# Designing a minibinder for Allograft inflammatory factor 1

Target, Allograft inflammatory factor 1: MDHNAQGGKAYGLLKSQQEERLLSINETYLSDPKHAEEEDLSSKLEMFKKKYMEFDLNDQGEIDLMGLKQMLEKLGLAKTHLELKKMMSEVVGDTSKETISYNDFLNMMLGKKNAILKLILMFEGMGKEQEKKDVAPPSRKTFADLP

Starting minibinder: PPELSPEEEAENERKQEELNRVAARMYNILERMQRIHRRIRSPELKRRYWRLMMRVRRIQIIALVRLMIRLGIPLAPKLRRMYRQALREARAAQ

Predicted structure:
Amino acid sequence: MDHNAQGGKAYGLLKSQQEERLLSINETYLSDPKHAEEEDLSSKLEMFKKKYMEFDLNDQGEIDLMGLKQMLEKLGLAKTHLELKKMMSEVVGDTSKETISYNDFLNMMLGKKNAILKLILMFEGMGKEQEKKDVAPPSRKTFADLP
Amino acid sequence: PPELSPEEEAENERKQEELNRVAARMYNILERMQRIHRRIRSPELKRRYWRLMMRVRRIQIIALVRLMIRLGIPLAPKLRRMYRQALREARAAQ
């Protein structure tokens, strides 16, 4: 059992509550006939939940302008403040909204909009997976070297 | 440094739309390949297909960055790093 500082316990509870809410939303998508034809939907939703949680979420569990900026910078895509606001409004479809909810994120990932963001996320994911393969032993289990 | 004129904003919109159209096609290619890769049962064929997917990704990174440069869209340091790595890998494969 890992016992973190008092701040770590509060943070862990917050993250657990956020994840439970995202799981609940995933269940509504799995039950929705609108998405019945999506192949591998359960697997996609699990991946999208993990991706959403990688953003620096605000106190409401949503992606604000700062969180979006930080994620795009990690992905190598610099945007001006105006460009970030425009991107956010395109994702949410409402110029008055200042955050991207998980529902907004799912609609983007399952839809055809915001292809640049989706493509960069794909490049990153494949790169991370390749890095794991470069560190891991060969898949053929050739045990030529002892740890 | 100065604020963009209405003409400059319209041009940026056209550039962003072109970039998004190209990115959509690139994404669709990799997404289809990912679905195929998921269905491959032979470990040997799955590894070979993954290498093909990584080659496609490399080509797409280079093409995307070159399009961004042609359109005058600035590159973040991480994307610039991805581009340099992709170029090195492409040269090494020749």

Every structure and outcome here comes from computer prediction, and none has been measured.

## The binder's first and second helices

What does Leu30Tyr do in the binder's first helix?

Prediction: The modelled interaction is essentially unchanged, so the starting design stays. Leu30 nestles against the target's Met122, Phe123 and Met126. Tyrosine keeps the methionines but loses Phe123, while binder Lys78 gains a salt bridge to target Glu124. This greasy patch seems to tolerate the ring without rewarding it.

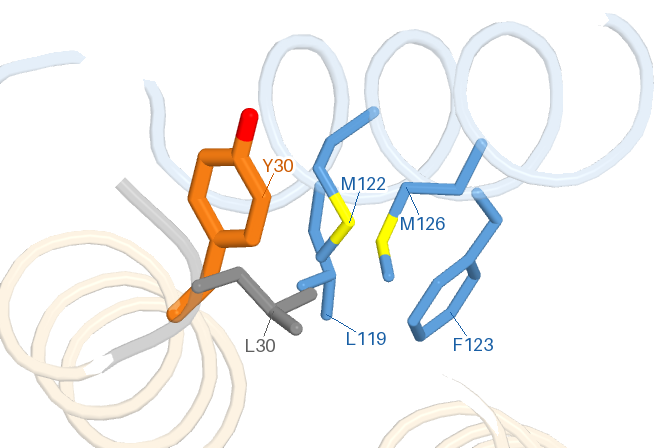
Leu30Tyr beside target Leu119, Met122, Phe123 and Met126, with the old side chain in gray, the new one in orange and target residues in blue. These views use one predicted model apiece and draw its polar contacts as dashes; the text counts only contacts that most of the models share.

How does Met54Leu, in the second helix, compare?

Prediction: It ties with the starting design in silico and is not kept. Met54 touches the target's Met126 and Gln130, whereas the shorter leucine reaches only Gln130. Binder Ala23 also loses target Leu119, and binder Trp50 loses target Lys133, apparently at little cost.

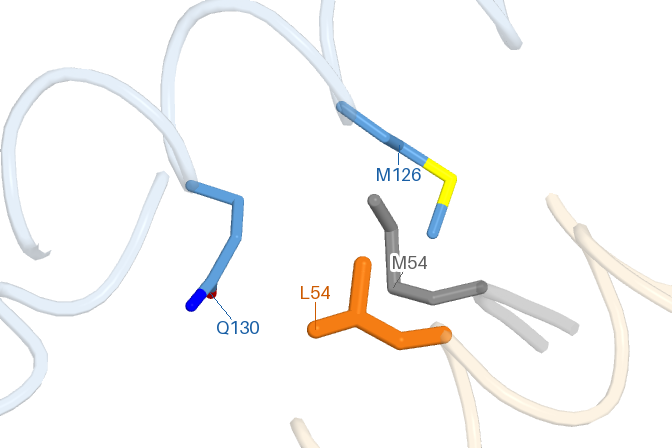
Met54Leu with target Met126 and Gln130.

What happens with Asn20Trp, in the first helix?

Prediction: The calculation strongly disfavors this mutant, and it is dropped. Asn20 hydrogen-bonds to the backbone of target Ala115, but with tryptophan the binder cannot be placed reliably. A bulky ring probably fits poorly where a small polar group meets the target's main chain.

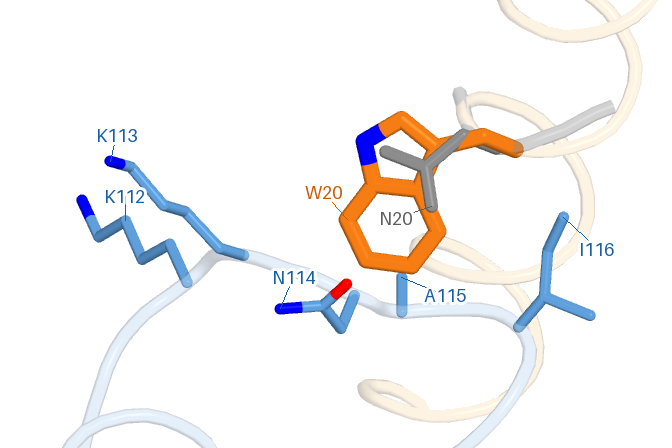
Asn20Trp laid onto the earlier pose, beside target residues Lys112 to Ile116.

And Leu30Arg?

Prediction: This mutant is predicted to bind more weakly, so leucine stays. Arginine holds on to target Met122 but lets go of Phe123 and Met126. Binder Lys78 trades its hydrogen bond to target Lys74 and its contact with Leu75 for a salt bridge to Glu124. Since tyrosine gives up Phe123 harmlessly, the likelier problems are losing Met126 and bringing a charge into nonpolar surroundings.

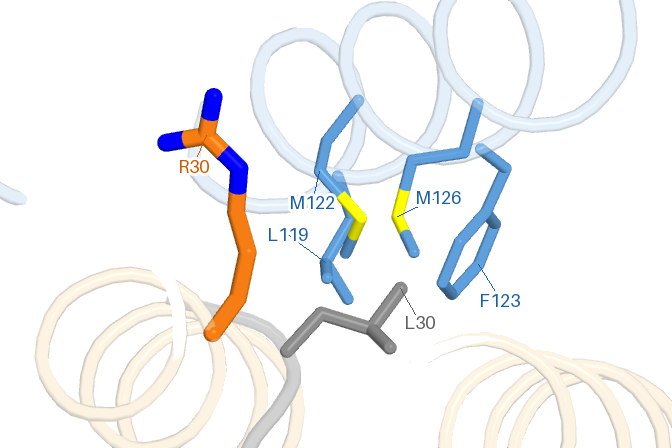
Leu30Arg with target Leu119, Met122, Phe123 and Met126.

## The binder's loop and the sites around position 20

How do Glu31Tyr, Arg57Leu, Lys78Glu and Leu79Asn fare together?

Prediction: They underperform badly in silico and are discarded. No dependable pose emerges. The mutations remove binder Glu31's salt bridge to target Lys44, along with the side chains of Arg57 and Lys78, which hydrogen-bond to the backbones of target Phe123 and Lys74 respectively. Leu79 only grazes the target. The combined polar losses may be responsible, but no single mutation can be blamed.

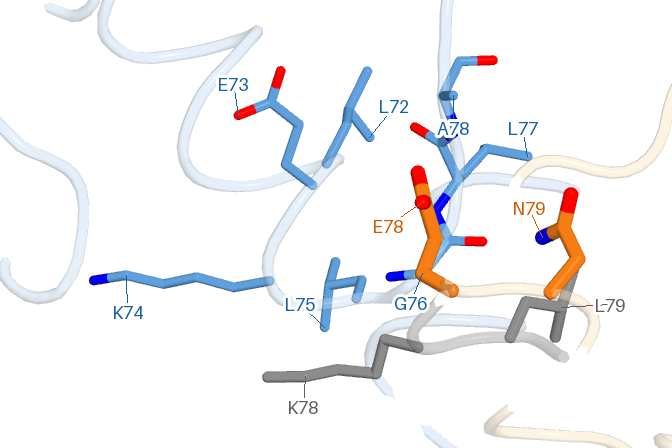
Lys78Glu and Leu79Asn laid onto the earlier pose, beside target residues Leu72 to Ala78.

What comes of Gln16Glu, Asn20Glu, Ala76Pro and Lys78Gln?

Prediction: The set is computed to be neutral and is not adopted. Binder Glu20 hydrogen-bonds to the backbone of target Asn114 as well as Ala115, while Glu16 finds no lasting partner. In the binder's loop, proline, which has no backbone NH, loses Ala76's main-chain hydrogen bond with target Gly76. Gln78 loses the bond to target Lys74. Gains and losses may be cancelling.

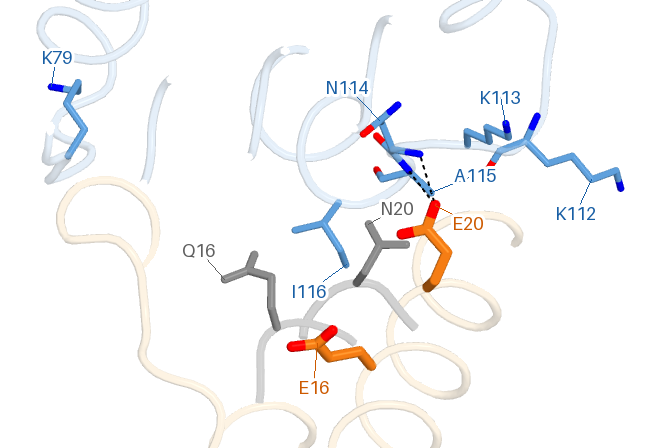
Asn20Glu and Gln16Glu with target Lys79 and Lys112 to Ile116.

What does Asn20Glu do by itself?

Prediction: The modelled interaction gets stronger, and this becomes the best design so far. The longer glutamate lies along target Asn114 and Ala115 and hydrogen-bonds to both backbones, plausibly because a carboxylate is a good acceptor for exposed NH groups. Binder Ala76 and Lys78 slip off target Leu77 and Leu75 respectively. The result suggests that the previous mutant's other changes collectively masked a benefit.

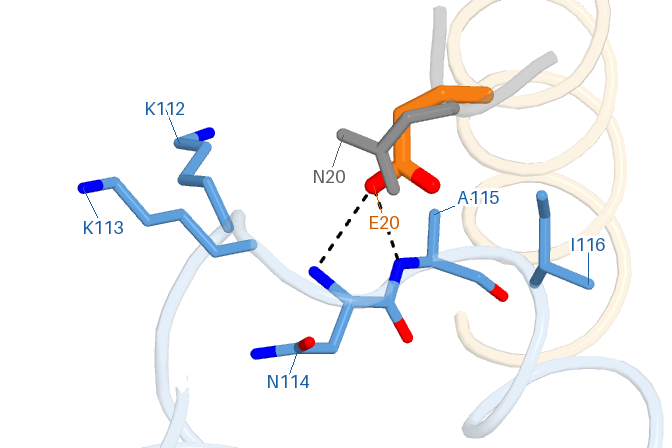
Asn20Glu with target residues Lys112 to Ile116.

What is the effect of Pro74Arg, in the binder's loop?

Prediction: The calculation has no real preference, and the Asn20Glu design stands. Neither proline nor arginine makes a lasting contact with the target here, which fits the flat result.

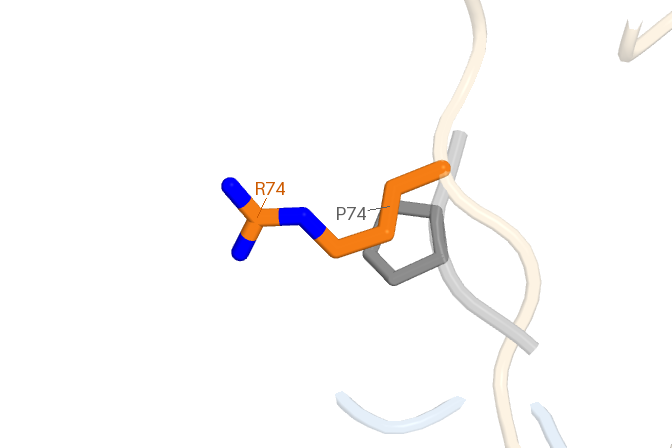
Pro74Arg, with no target residue near enough to be drawn.

What if Pro74Arg comes with Ala24Gln, Asn28Asp and Ile61Trp?

Prediction: This mutant is predicted to bind more tightly, and all four mutations enter the best design so far. In the binder's first helix, Gln24 rests on target Ala115, which alanine only brushed, and Asp28 forms a new salt bridge with target Lys112. In the second, Trp61 takes over isoleucine's contact with target Phe123. Arg74 still has no steady partner and was neutral alone, so the gain probably lies among the other three.

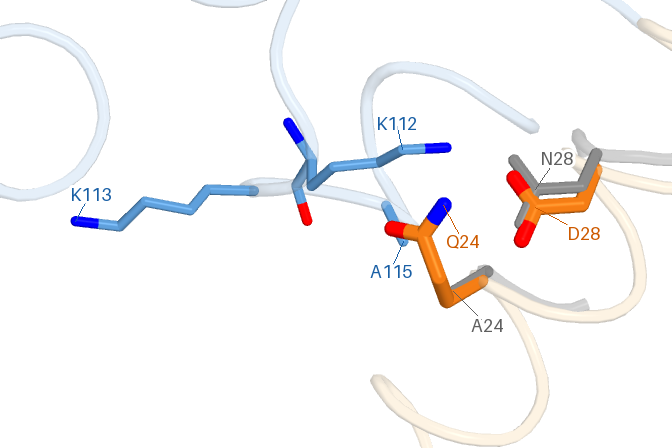
Ala24Gln and Asn28Asp with target Lys112, Lys113 and Ala115.

## Around the target's Met122, Phe123 and Met126

How does Gln34Met, in the first helix, fare?

Prediction: It is favored by the calculation and joins the best design so far. The contacts do not explain why. Gln34 only skims target Met122 and Met126, and methionine has no steady contact at all. Elsewhere, binder Arg38 gains target Ser43 and binder Trp50 loses target Gln130.

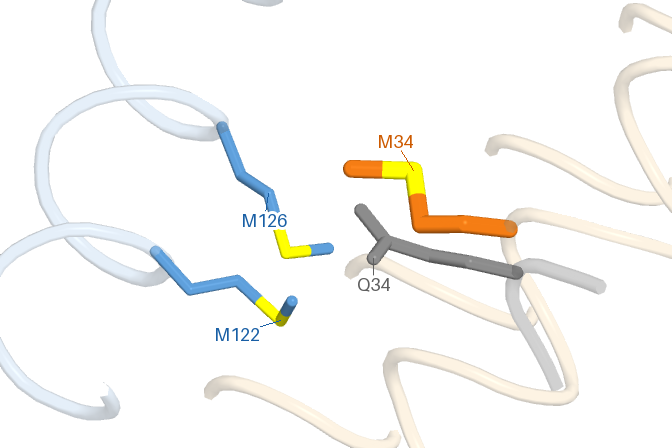
Gln34Met with target Met122 and Met126.

What follows from Arg57Asn, in the second helix?

Prediction: The modelled interaction gets much weaker, so arginine is retained. Arg57 lies against target Phe123 and Met126 and hydrogen-bonds to the Phe123 backbone. Asparagine still touches both residues but loses the bond, probably because it is too short. Binder Arg35 also loses a salt bridge to target Asp40. Arginine seems to suit this site by pairing a long, greasy stem with a hydrogen-bonding tip.

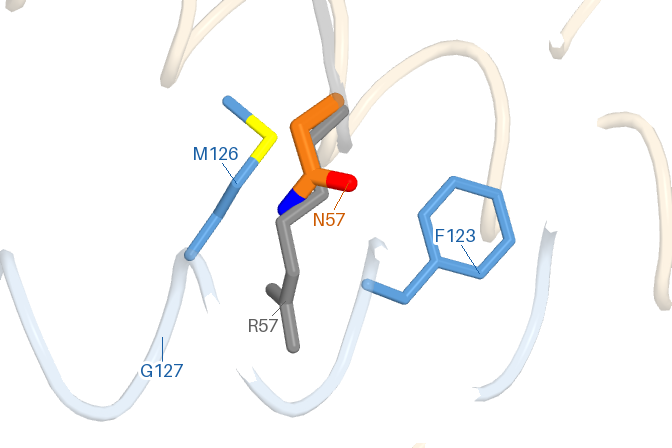
Arg57Asn with target Phe123, Met126 and Gly127.

What about Leu30Trp, Arg38Gln, Trp61Leu and Lys78Asn?

Prediction: The combination is computed to be highly unfavorable and is set aside. The binder shifts on the target. Its Trp30 keeps Met122 but loses Phe123 and Met126, and its Leu61 scarcely reaches Phe123. Gln38 replaces a salt bridge to target Asp40 with a hydrogen bond to Ser43, and binder Glu31 loses its salt bridge to target Lys44. Asn78 gains a hydrogen bond to the backbone of target Gly76, which apparently cannot make up for poorer packing and charge pairing.

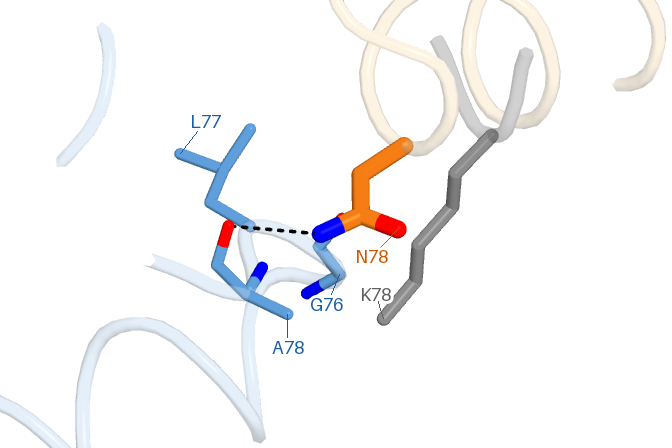
Lys78Asn with target Gly76, Leu77 and Ala78, the old binder laid onto the new pose.

## The binder's third helix and the Phe123 patch

What does Gln85Arg do in the third helix?

Prediction: Predicted binding stays about level, and the mutation is left out. Neither side chain steadily engages the target. Farther off, binder Arg38 settles against target Asp40 while Arg35 loses its salt bridge there.

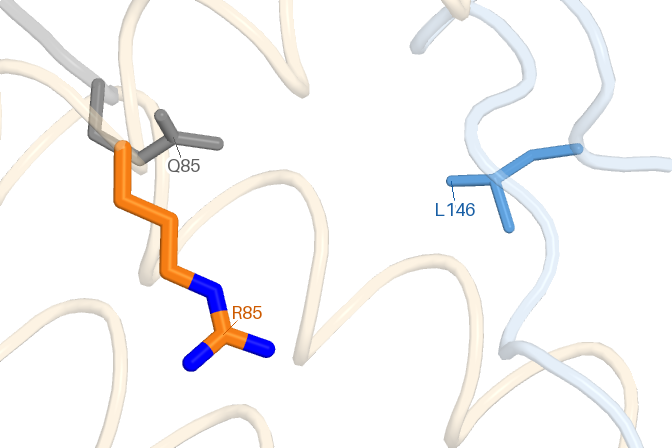
Gln85Arg with target Leu146.

How do Gln16Glu, Gln60Phe, Trp61Ile and Lys78Gln compare?

Prediction: This mutant underperforms the best design so far in silico and is not carried forward. Binder Gln16 lightly touched target Ile116, whereas Glu16 sits near the like-charged target Glu83. Phe60 and Ile61 both keep contact with target Phe123, and position 78 moves from target Gly76 to Lys74. Charge repulsion or the smaller side chain at 61 could contribute, but the effects cannot be separated.

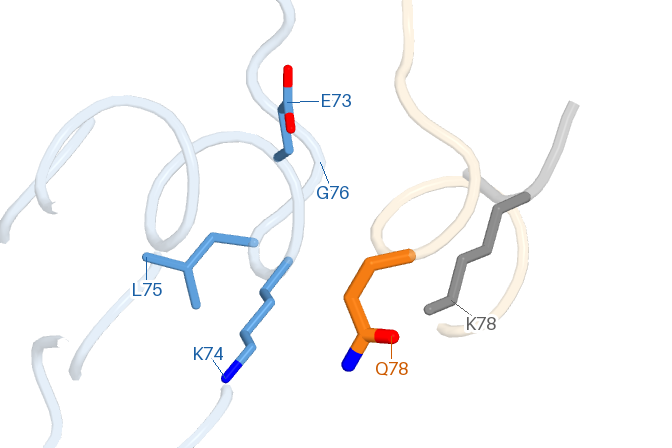
Lys78Gln with target residues Glu73 to Gly76, the old binder laid onto the new pose.

What does the charge reversal Glu89Lys do in the third helix?

Prediction: The calculation is indifferent, so Glu89 remains. Glutamate has no steady partner, while lysine reaches Asp145 in the target's tail. The charges are complementary, but no salt bridge forms, and such a peripheral touch may be worth little.

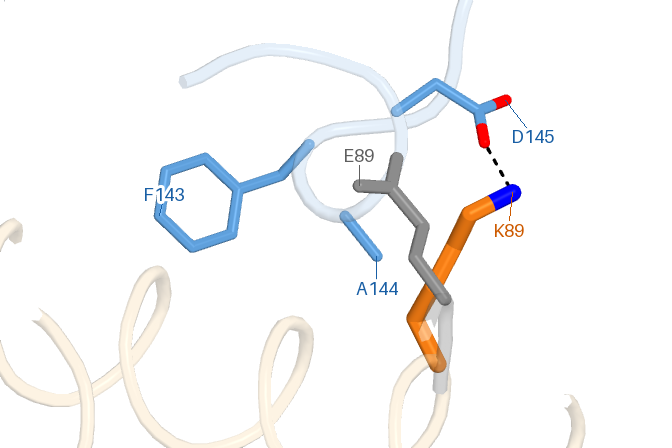
Glu89Lys with target Phe143, Ala144 and Asp145.

What happens with Glu20Ile, Leu30Ile, Arg57Phe and Gln60Trp?

Prediction: The mutant is expected to bind far more weakly and is rejected. Its placement on the target is uncertain. Binder Ile20 and Phe57 cannot make the side-chain hydrogen bonds that Glu20 and Arg57 form with the backbones of target Ala115 and Phe123. That is a plausible cause, though the new shapes at 30 and 60, both previously against target Phe123, may matter too.

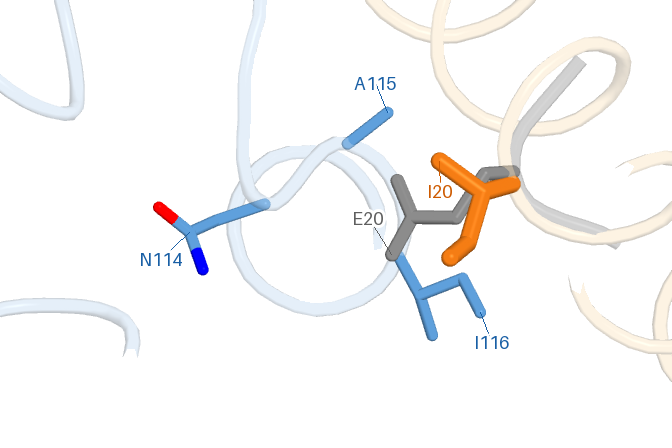
Glu20Ile laid onto the earlier pose, beside target Asn114, Ala115 and Ile116.

And what of Met34Gln, Gln60Phe, Leu64Phe and Ala76Leu?

Prediction: The mutant outperforms the best design so far in silico, and all four mutations are kept. Binder Phe64 reaches target Leu119 and Phe123, where leucine only brushed Leu119, and Phe60 maintains contact with Phe123. Binder Leu76 spreads across target Glu73, Gly76, Leu77 and Ala78 and restores the main-chain hydrogen bond with Gly76. The reinstated Gln34 again skims target Met122 and Met126. Fuller nonpolar packing is a reasonable explanation, though no mutation can be credited alone.

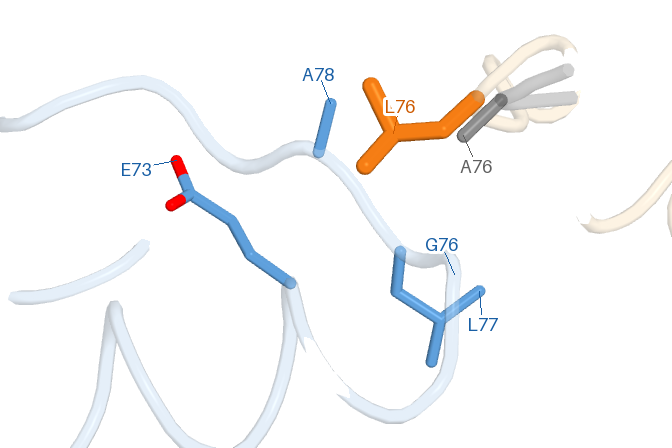
Ala76Leu with target Glu73, Gly76, Leu77 and Ala78, the old binder laid onto the new pose.

## What the target wants from a binder

This last mutant is the best overall, with a confidently modelled interface and far stronger predicted binding than the start. It carries Asn20Glu, Ala24Gln, Asn28Asp, Gln60Phe, Ile61Trp, Leu64Phe, Pro74Arg and Ala76Leu.

Final design: PPELSPEEEAENERKQEELERVAQRMYDILERMQRIHRRIRSPELKRRYWRLMMRVRRIFWIAFVRLMIRLGIRLLPKLRRMYRQALREARAAQ

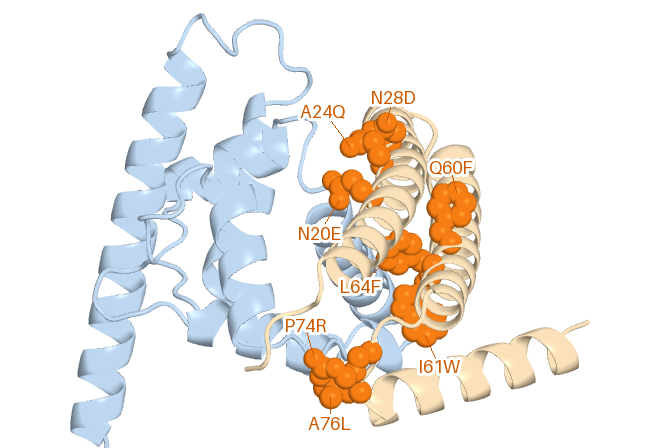
The final complex, with the target in pale blue, the binder in pale orange and side chains that differ from the start as orange spheres.

The predictions favor nonpolar cover for the target's Leu119, Met122, Phe123 and Met126. Binder Met26, Tyr27, Leu30, Met53 and Met54 provide it, along with aromatic rings at 60, 61 and 64, which were only tried alongside other mutations. The same caveat applies to Leu76, which lies against the target's Gly76 loop.

They also favor polar side chains that reach the target's backbone: glutamate at binder position 20 for Asn114 and Ala115, and arginine at 57 for Phe123. These have the clearest support from single mutations. At the rim, the final model pairs binder Glu31 with target Lys44, and binder Arg35, Arg38 and Arg39 with the target's acidic Glu39 and Asp40. The Asp28 salt bridge does not persist.

The calculations argue against tryptophan at binder position 20, arginine at 30 and a short amide at 57, and every combination that strips out Arg57 fares poorly. Position 34 has no clear preference that contacts explain, and adding positive charge at 74, 85 or 89 alone brings no predicted gain.